Researcher: How does a small helical binder cover exposed leucines and isoleucines while also satisfying the polar and charged groups among them? That is the problem posed by this site on a DUF3144 domain-containing protein from Rhodospirillales.

The target sequence is: MTVGQRRTDDTAGVLPPQEGLANLRSELLLTLPRLLNRAMQGYSRFAAGCPPDDPKGFVAYQAGCRAALSHVQLLVKLAHWARANGLDEPPEFDADRLDGLIREAEDALRNETIDDQ

The starting 71-residue minibinder is: SELIRLLRRLRRVFLKIRKSGSKNPDILKILSDALFQLAPYVIYEAANDEDEDPAEEVIRFALFFAEYMAQ

Co-folded model of the target and the binder:
Amino acid sequence: MTVGQRRTDDTAGVLPPQEGLANLRSELLLTLPRLLNRAMQGYSRFAAGCPPDDPKGFVAYQAGCRAALSHVQLLVKLAHWARANGLDEPPEFDADRLDGLIREAEDALRNETIDDQ
Amino acid sequence: SELIRLLRRLRRVFLKIRKSGSKNPDILKILSDALFQLAPYVIYEAANDEDEDPAEEVIRFALFFAEYMAQ
């Protein structure tokens, strides 16, 4: 921030190790209230709609609600991290489960662009 | 290292979603769930190690993803 002589130009958006993380935490604290509010408004707007009567429409409605809630959950977790001065030890890491989730997302994106039926 | 590989794969998926403009709630939920599980581990590892670059990467990714979801 104030000592530009050590780092003449960082245009890639990569922050210094320790100062970068502190700056990112501050950035999150400044922006998260706005993002959380917009996410909650999106959820409320989507959930307030009348659920469709047809099965296909109802499934899409449920998926929208789940996506909005997942978004709120992510923002709450980031807010907790930003305020807590660190992160408690998370549950045991499951790389296979995470790899499966990423593969599922890759496949879903591929199907969206190829199969529009 | 495995965390970083997975983080970069996930980021690549997000970039494709952003480029396409997709708002498919199923895809976004899967991506959000994956990021929700990955980010705490990357941040926790960085806090215990001397290398915080992966933590900066995952936090910035999470912020960009959150902004995309909010639009």
């Amino acid at each position: 921030m104030t000592v530009g002589q050590r780092r003449t130009d960082d245009t890639a958006g990569v922050l210094p190790p320790q100062e970068g993380l502190a700056n990112l935490r501050s950035e999150l604290l400044l922006t998260l209230p706005r993002l959380l509010n917009r996410a909650m408004q999106g959820y409320s707007r989507f959930a307030a709609g009348c659920p469709p009567d047809d099965p296909k429409g109802f499934v899409a409605y449920q998926a929208g609600c789940r996506a909005a809630l997942s978004h709120v959950q992510l923002l709450v977790k980031l807010a907790h991290w930003a305020r807590a001065n660190g992160l408690d030890e998370p549950p045991e890491f499951d790389a296979d489960r995470l790899d499966g989730l990423i593969r599922e997302a890759e496949d879903a994106l591929r199907n969206e662009t190829i199969d529009d039926q | 290292s495995e965390l970083i590989r997975l983080l970069r794969r996930l980021r690549r998926v997000f970039l494709k979603i952003r480029k396409s403009g997709s708002k498919n709630p199923d895809i976004l939920k899967i991506l959000s769930d994956a990021l929700f599980q990955l980010a705490p581990y990357v941040i926790y590892e960085a806090a215990n190690d001397e290398d915080e670059d992966p933590a900066e990467e995952v936090i910035r990714f999470a912020l960009f993803f959150a902004e995309y979801m909010a639009q």

Modeller: Both the structures and the shifts in binding are computed, not measured. Each step changes the binder and is compared with the reference, the best design so far.

Researcher: Binder Ala34, in helix 2, rests against target Leu101. Should Ala34Leu go into affinity maturation?

Modeller: No; it is predicted to undermine binding. No reliable bound structure emerges, so I can only infer that leucine is too bulky here.

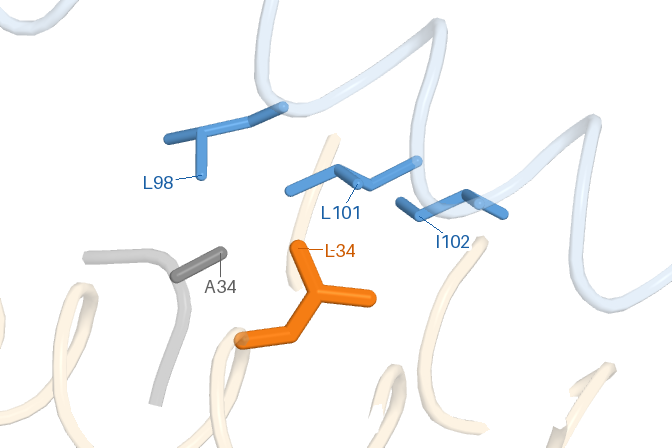
Ala34Leu beside target Leu98, Leu101 and Ile102, with the old side chain gray, the new one orange and target residues blue. Here and below, any dashes link polar atoms that lie close in one sampled model; a bond that most other predictions lack is treated as absent in the text.

Researcher: Leu3, in binder helix 1, touches target Phe93. Is Leu3Gln likely to hurt the interaction?

Modeller: No, it is predicted to help, and it joins the reference. Glutamine still meets Phe93, while binder Ser32 loses a hydrogen bond to the target Ser70 backbone. The contacts don't explain the gain; perhaps a polar residue suits this helix end.

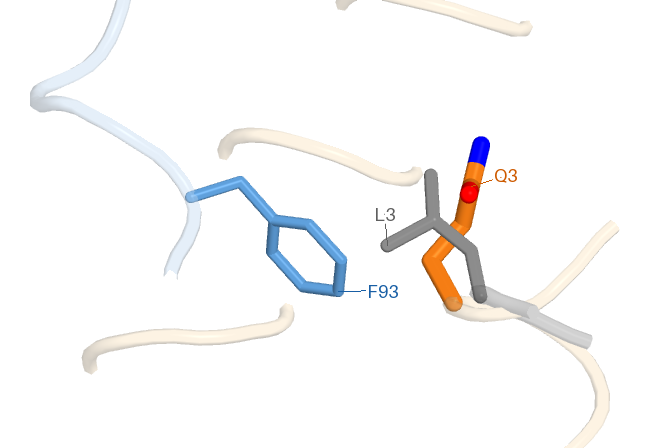
Leu3Gln beside target Phe93.

Researcher: Glu52, in binder helix 3, lies against target Leu21. What would you expect from Glu52Leu?

Modeller: Expect roughly unchanged binding, so the reference stays. Leucine reaches target Gly20, Leu21 and Leu24, but extra nonpolar contact here apparently adds little.

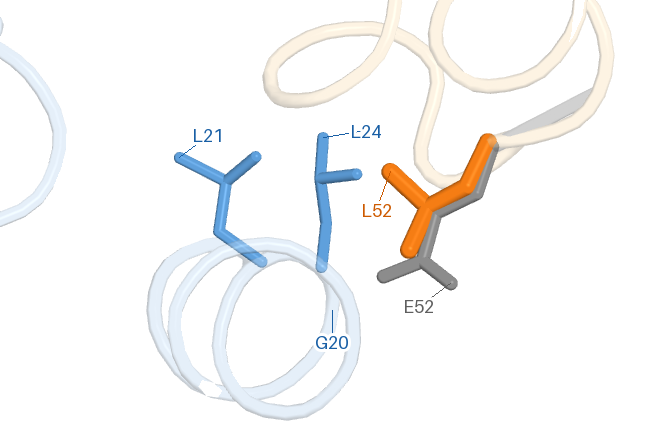
Glu52Leu near target Gly20, Leu21 and Leu24, with the old binder laid onto the new pose.

Researcher: Binder Leu31, in helix 2, has no consistent target partner, while Glu52 meets Leu21. Should Leu31Tyr+Glu52Arg go forward?

Modeller: No; predicted binding is weaker. The complex is too uncertain to read. Tyrosine might disturb the binder's fold, or the charge reversal might be unfavorable, but neither change is isolated.

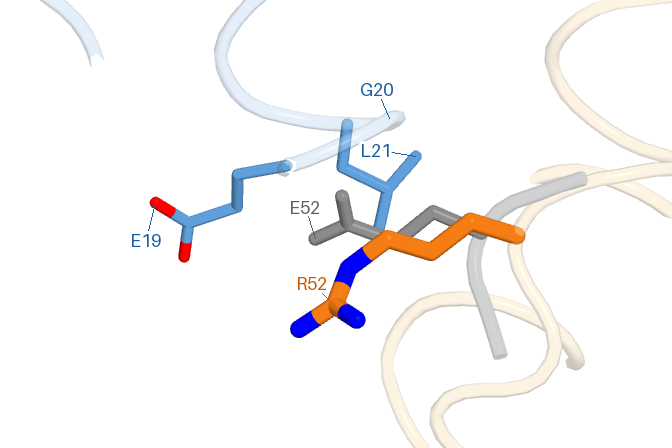
Glu52Arg near target Glu19, Gly20 and Leu21.

Researcher: Ile27, early in binder helix 2, sits against target Ala108 and Leu109. Is Ile27Lys likely to hurt?

Modeller: Yes, the prediction is that it does. The binder's placement becomes uncertain, plausibly because burying a charge against these nonpolar side chains is costly.

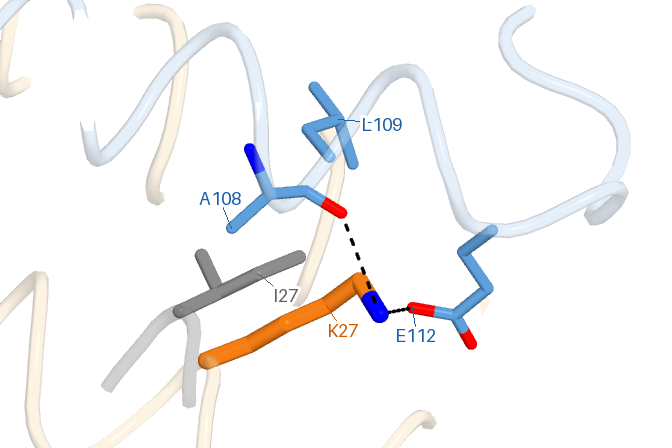
Ile27Lys near target Ala108, Leu109 and Glu112.

Researcher: Ala66, in binder helix 3, touches target Leu75 and hydrogen-bonds to His71 through its backbone. What would Ala66Ser do?

Modeller: Expect much stronger binding; this becomes the reference. Serine lies against His71 and hydrogen-bonds to it, while binder Ser32 and Asp33 regain hydrogen bonds to target Ser70. A small hydroxyl probably suits this polar spot and may help seat the neighboring helix.

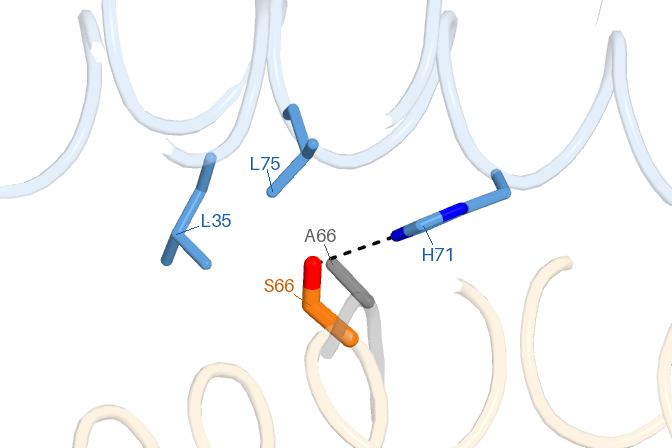
Ala66Ser among target Leu35, His71 and Leu75.

Researcher: Pro40, in binder helix 2, contacts target Lys77 and Pro91. Should Pro40Asn be included?

Modeller: No; it is predicted to undermine binding severely. Asparagine keeps both partners and even hydrogen-bonds to Lys77, so the local contacts don't explain the loss. Proline may set a helix shape that the interface needs.

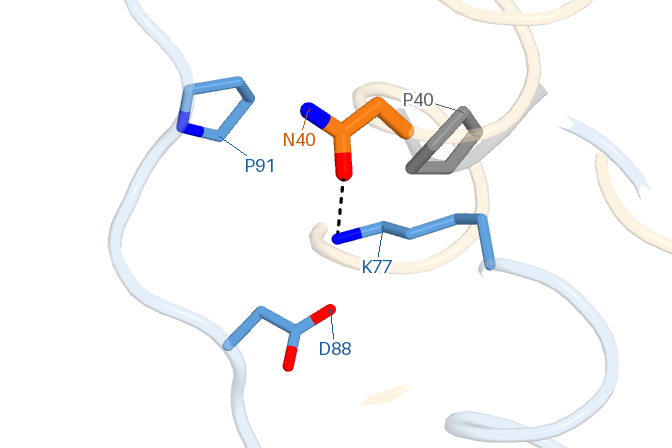
Pro40Asn near target Lys77, Asp88 and Pro91.

Researcher: Ala55, in binder helix 3, touches target Leu21. Would Ala55Asp harm the interaction?

Modeller: Yes, badly, according to the prediction. No dependable arrangement is found. A carboxylate pressed against leucine would probably shed water without gaining a partner.

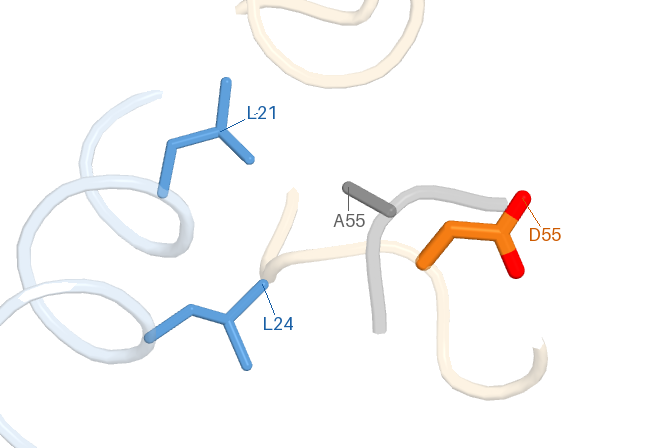
Ala55Asp laid onto the earlier design's pose, near target Leu21 and Leu24.

Researcher: Binder Ala47, in helix 2, only grazes target Gln18 and Leu21, while Pro40 meets Lys77 and Pro91. What do you expect from Pro40Asn+Ala47Arg?

Modeller: Expect much weaker binding. Asn40 keeps those partners, Arg47 just brushes target Leu21 and Asp88, and binder Glu52 loses hydrogen bonds to the target backbone. Arginine apparently cannot offset the removal of proline.

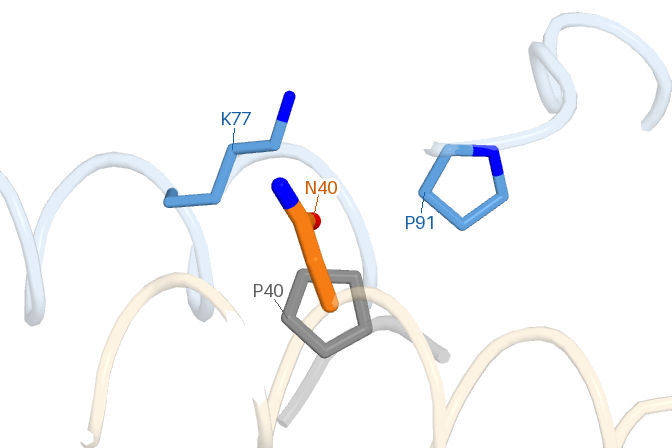
Pro40Asn beside target Lys77 and Pro91.

Researcher: Leu6, in binder helix 1, nestles among target Phe93, Ala95, Leu98, Asp99 and Ile102. Should it change along with that proline, as Leu6Arg+Pro40Asn?

Modeller: No; modelled binding falls sharply. Arg6 forms a salt bridge with Asp99, but binder Arg9 loses its own, and position 6 lets go of Phe93 and Ala95. Asn40 touches only target Lys77. Pro40Asn could account for the fall alone, so arginine's share is unclear.

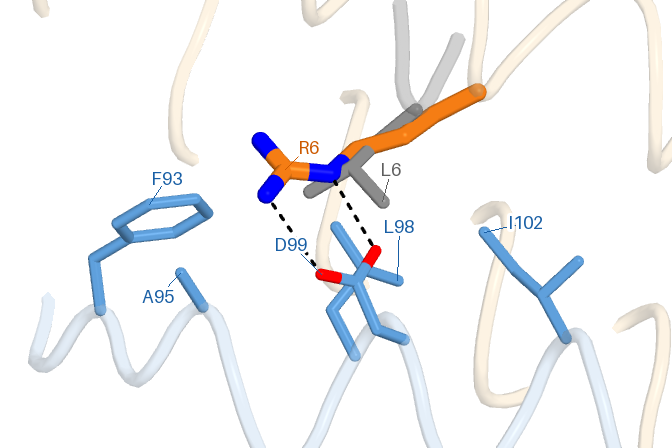
Leu6Arg among target Phe93, Ala95, Leu98, Asp99 and Ile102.

Researcher: Binder Ser22, in a loop, hydrogen-bonds to target Glu112, and Asp33, in helix 2, to target Ser70. Is Ser22Gln+Asp33Ser likely to hurt?

Modeller: Yes, a large loss is predicted, with no trustworthy complex. Lengthening one side chain and shortening the other might break both bonds, though their effects can't be separated.

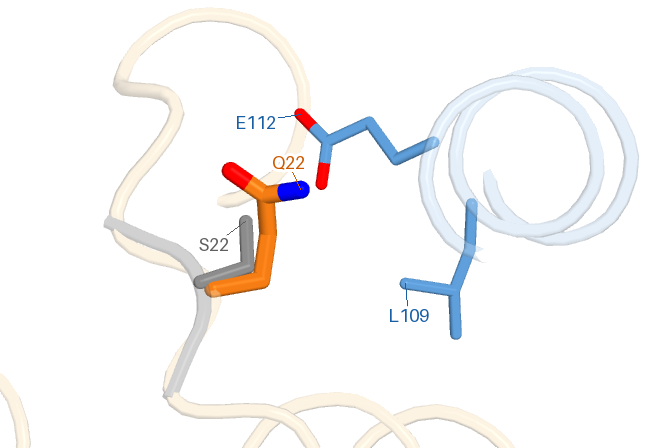
Ser22Gln laid onto the earlier design's pose, near target Leu109 and Glu112.

Researcher: Back at binder Ala55, against target Leu21, what would Ala55Ser do?

Modeller: Expect much weaker binding. The docking is again unresolved. Since even a small hydroxyl fares poorly, as aspartate does, this position probably needs a nonpolar residue that favors a helix.

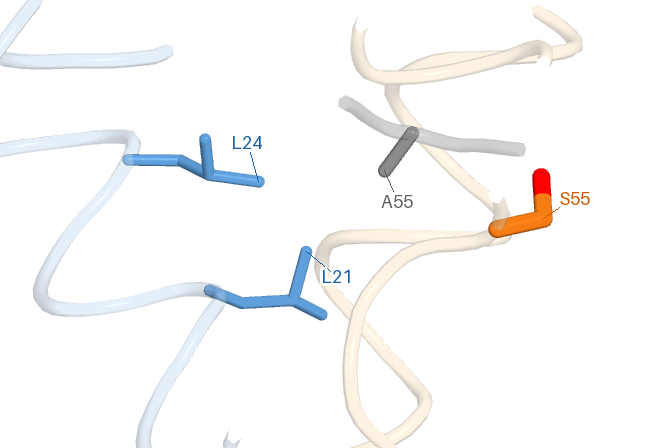
Ala55Ser laid onto the earlier design's pose, near target Leu21 and Leu24.

Researcher: Ile17, in binder helix 1, contacts target Leu109; Ala46, in helix 2, has no regular target contact. Should Ile17Gly+Ala46Phe go in?

Modeller: No; it is predicted to weaken binding greatly. Glycine hardly reaches Leu109, and phenylalanine finds no lasting partner on the target. Lost packing, a looser helix or crowding within the binder could each contribute.

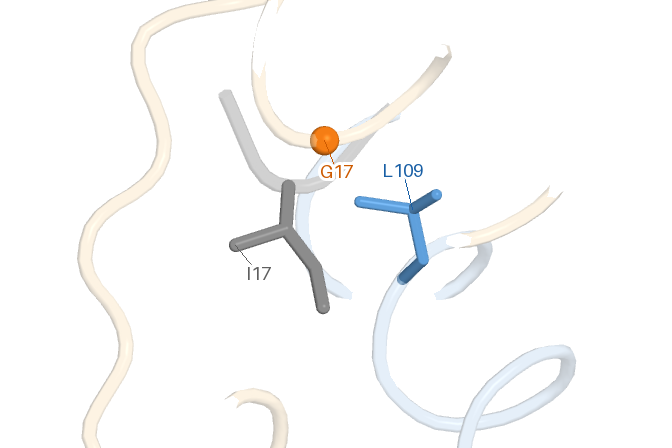
Ile17Gly beside target Leu109.

Researcher: Phe36, in binder helix 2, lies across target Gln73, Leu74 and Lys77; Met69, in helix 3, meets target Ala67 and His71. Would Phe36Gln+Met69Ala hurt?

Modeller: No, the pair is predicted to help, and both enter the reference. Gln36 keeps the ring's neighbors and adds hydrogen bonds to target Lys77 and to Ser70's side chain and backbone. Ala69 retains only His71. An amide plausibly suits this polar patch, but neither change can take the credit alone.

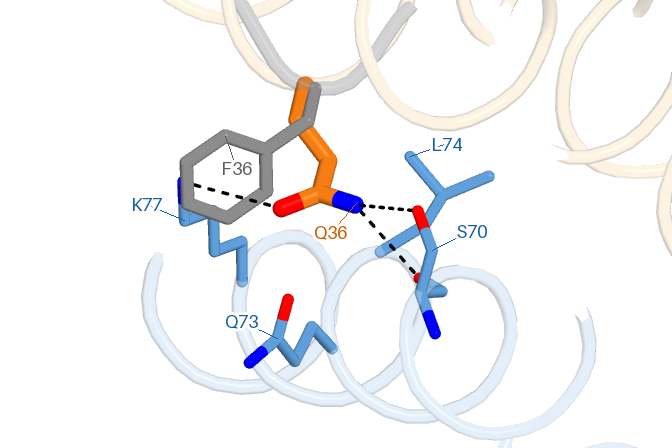
Phe36Gln among target Ser70, Gln73, Leu74 and Lys77.

Researcher: Binder Pro40 now touches only target Pro91. What would you expect from Pro40Asn in this setting?

Modeller: Expect far weaker binding. This time the binder cannot be placed with any certainty, which again fits a role for proline in shaping the backbone.

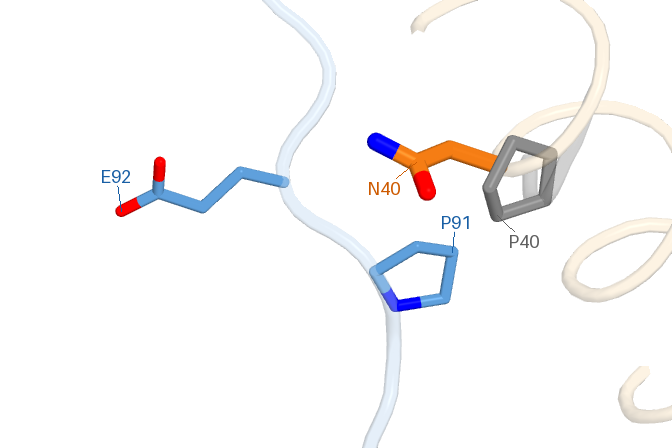
Pro40Asn laid onto the earlier design's pose, near target Pro91 and Glu92.

Researcher: Val13, in binder helix 1, leans on target Glu106. Should Val13Ile go forward?

Modeller: It's optional; predicted binding seems unaffected, and the reference keeps valine. Isoleucine also reaches target Ile102 and Ala105, but hydrogen bonds from binder Gln36 to target Lys77 and binder Gln37 to target Arg97 disappear. The effects may cancel.

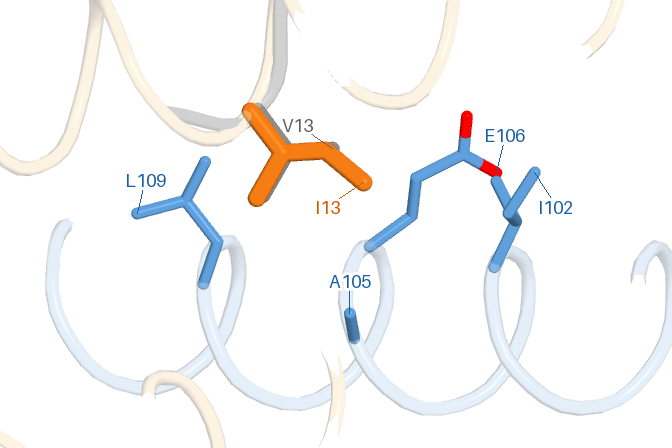
Val13Ile near target Ile102, Ala105, Glu106 and Leu109.

Researcher: Binder Glu52 now rests on target Gly20 and Leu21. Is Glu52Leu likely to hurt here?

Modeller: No, the modelled interaction stays about the same, and glutamate remains. Leucine touches the same residues, suggesting that the negative charge is dispensable.

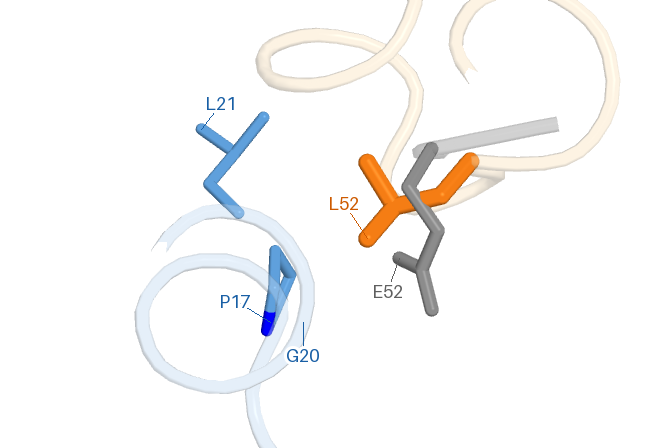
Glu52Leu near target Pro17, Gly20 and Leu21.

Researcher: Lys29, in binder helix 2, runs along target Arg66 and Ala67. What would Lys29Arg do?

Modeller: Expect much weaker binding. Arginine keeps both contacts but brings its positive charge close to Arg66. Repulsion is the likely cause, conservative as the change looks.

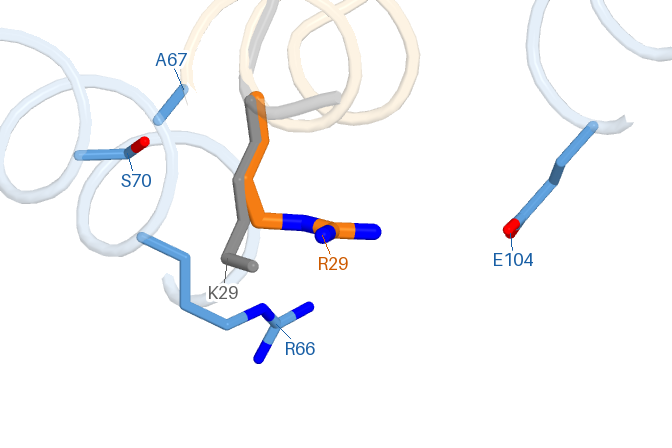
Lys29Arg near target Arg66, Ala67, Ser70 and Glu104.

Researcher: Binder Gln36 hydrogen-bonds to target Ser70 and Lys77 and touches Gln73 and Leu74. Should Gln36His be adopted?

Modeller: No; computed binding drops steeply. Histidine keeps Gln73 and the Lys77 bond but loses Ser70 and Leu74, and binder Ser32 loses its bond to the Ser70 backbone. The ring probably cannot span the patch as glutamine does, and it misses the Leu74 contact that phenylalanine also makes.

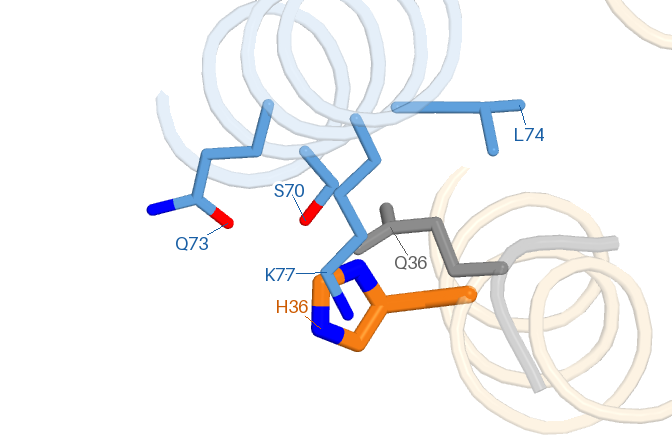
Gln36His among target Ser70, Gln73, Leu74 and Lys77.

Researcher: Which design comes out best overall?

Modeller: The one carrying Leu3Gln+Phe36Gln+Ala66Ser+Met69Ala. Its interface is confidently modelled, and it is predicted to bind far better than the starting design.

Its sequence is: SEQIRLLRRLRRVFLKIRKSGSKNPDILKILSDALQQLAPYVIYEAANDEDEDPAEEVIRFALFFSEYAAQ

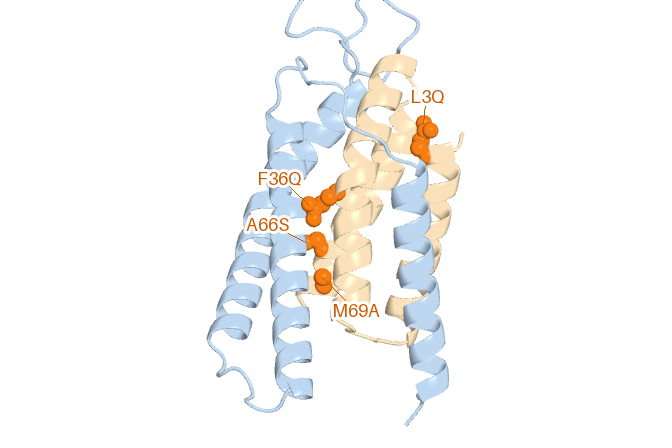
The final complex, with the target pale blue, the binder pale orange and side chains that differ from the start as orange spheres.

Researcher: So what does this target want from a binder?

Modeller: The predictions favor well-fitted polar groups facing target Ser70, His71 and Lys77. Binder Ser66 gives the clearest gain, and Ser32, Asp33 and Gln36 complete that network, although Gln36 arrives together with Ala69.

Around it, they favor nonpolar cover. Binder Leu6, Leu10, Ile17, Ile27 and Ile30 line the target helix bearing Leu101, Ile102 and Leu109. Binder Leu35 and Phe65 cover target Leu74, while Ile43, Ile59 and Leu63 cover the target's Trp81 and Leu28 patch. Salt bridges link binder Arg9 to target Asp99 and Glu106, Arg60 to Glu27, and Glu67 to Arg38. Most of these roles rest on modelled contacts alone.

On the binder, the predictions also favor glutamine at 3, alanine at 34 and 55, proline at 40 and lysine at 29. They argue against bulk at 34, a positive charge at 27, polarity at 55, asparagine at 40, histidine at 36 and an arginine beside target Arg66. Extra hydrophobic surface at binder positions 13 and 52 is tolerated but brings no predicted gain.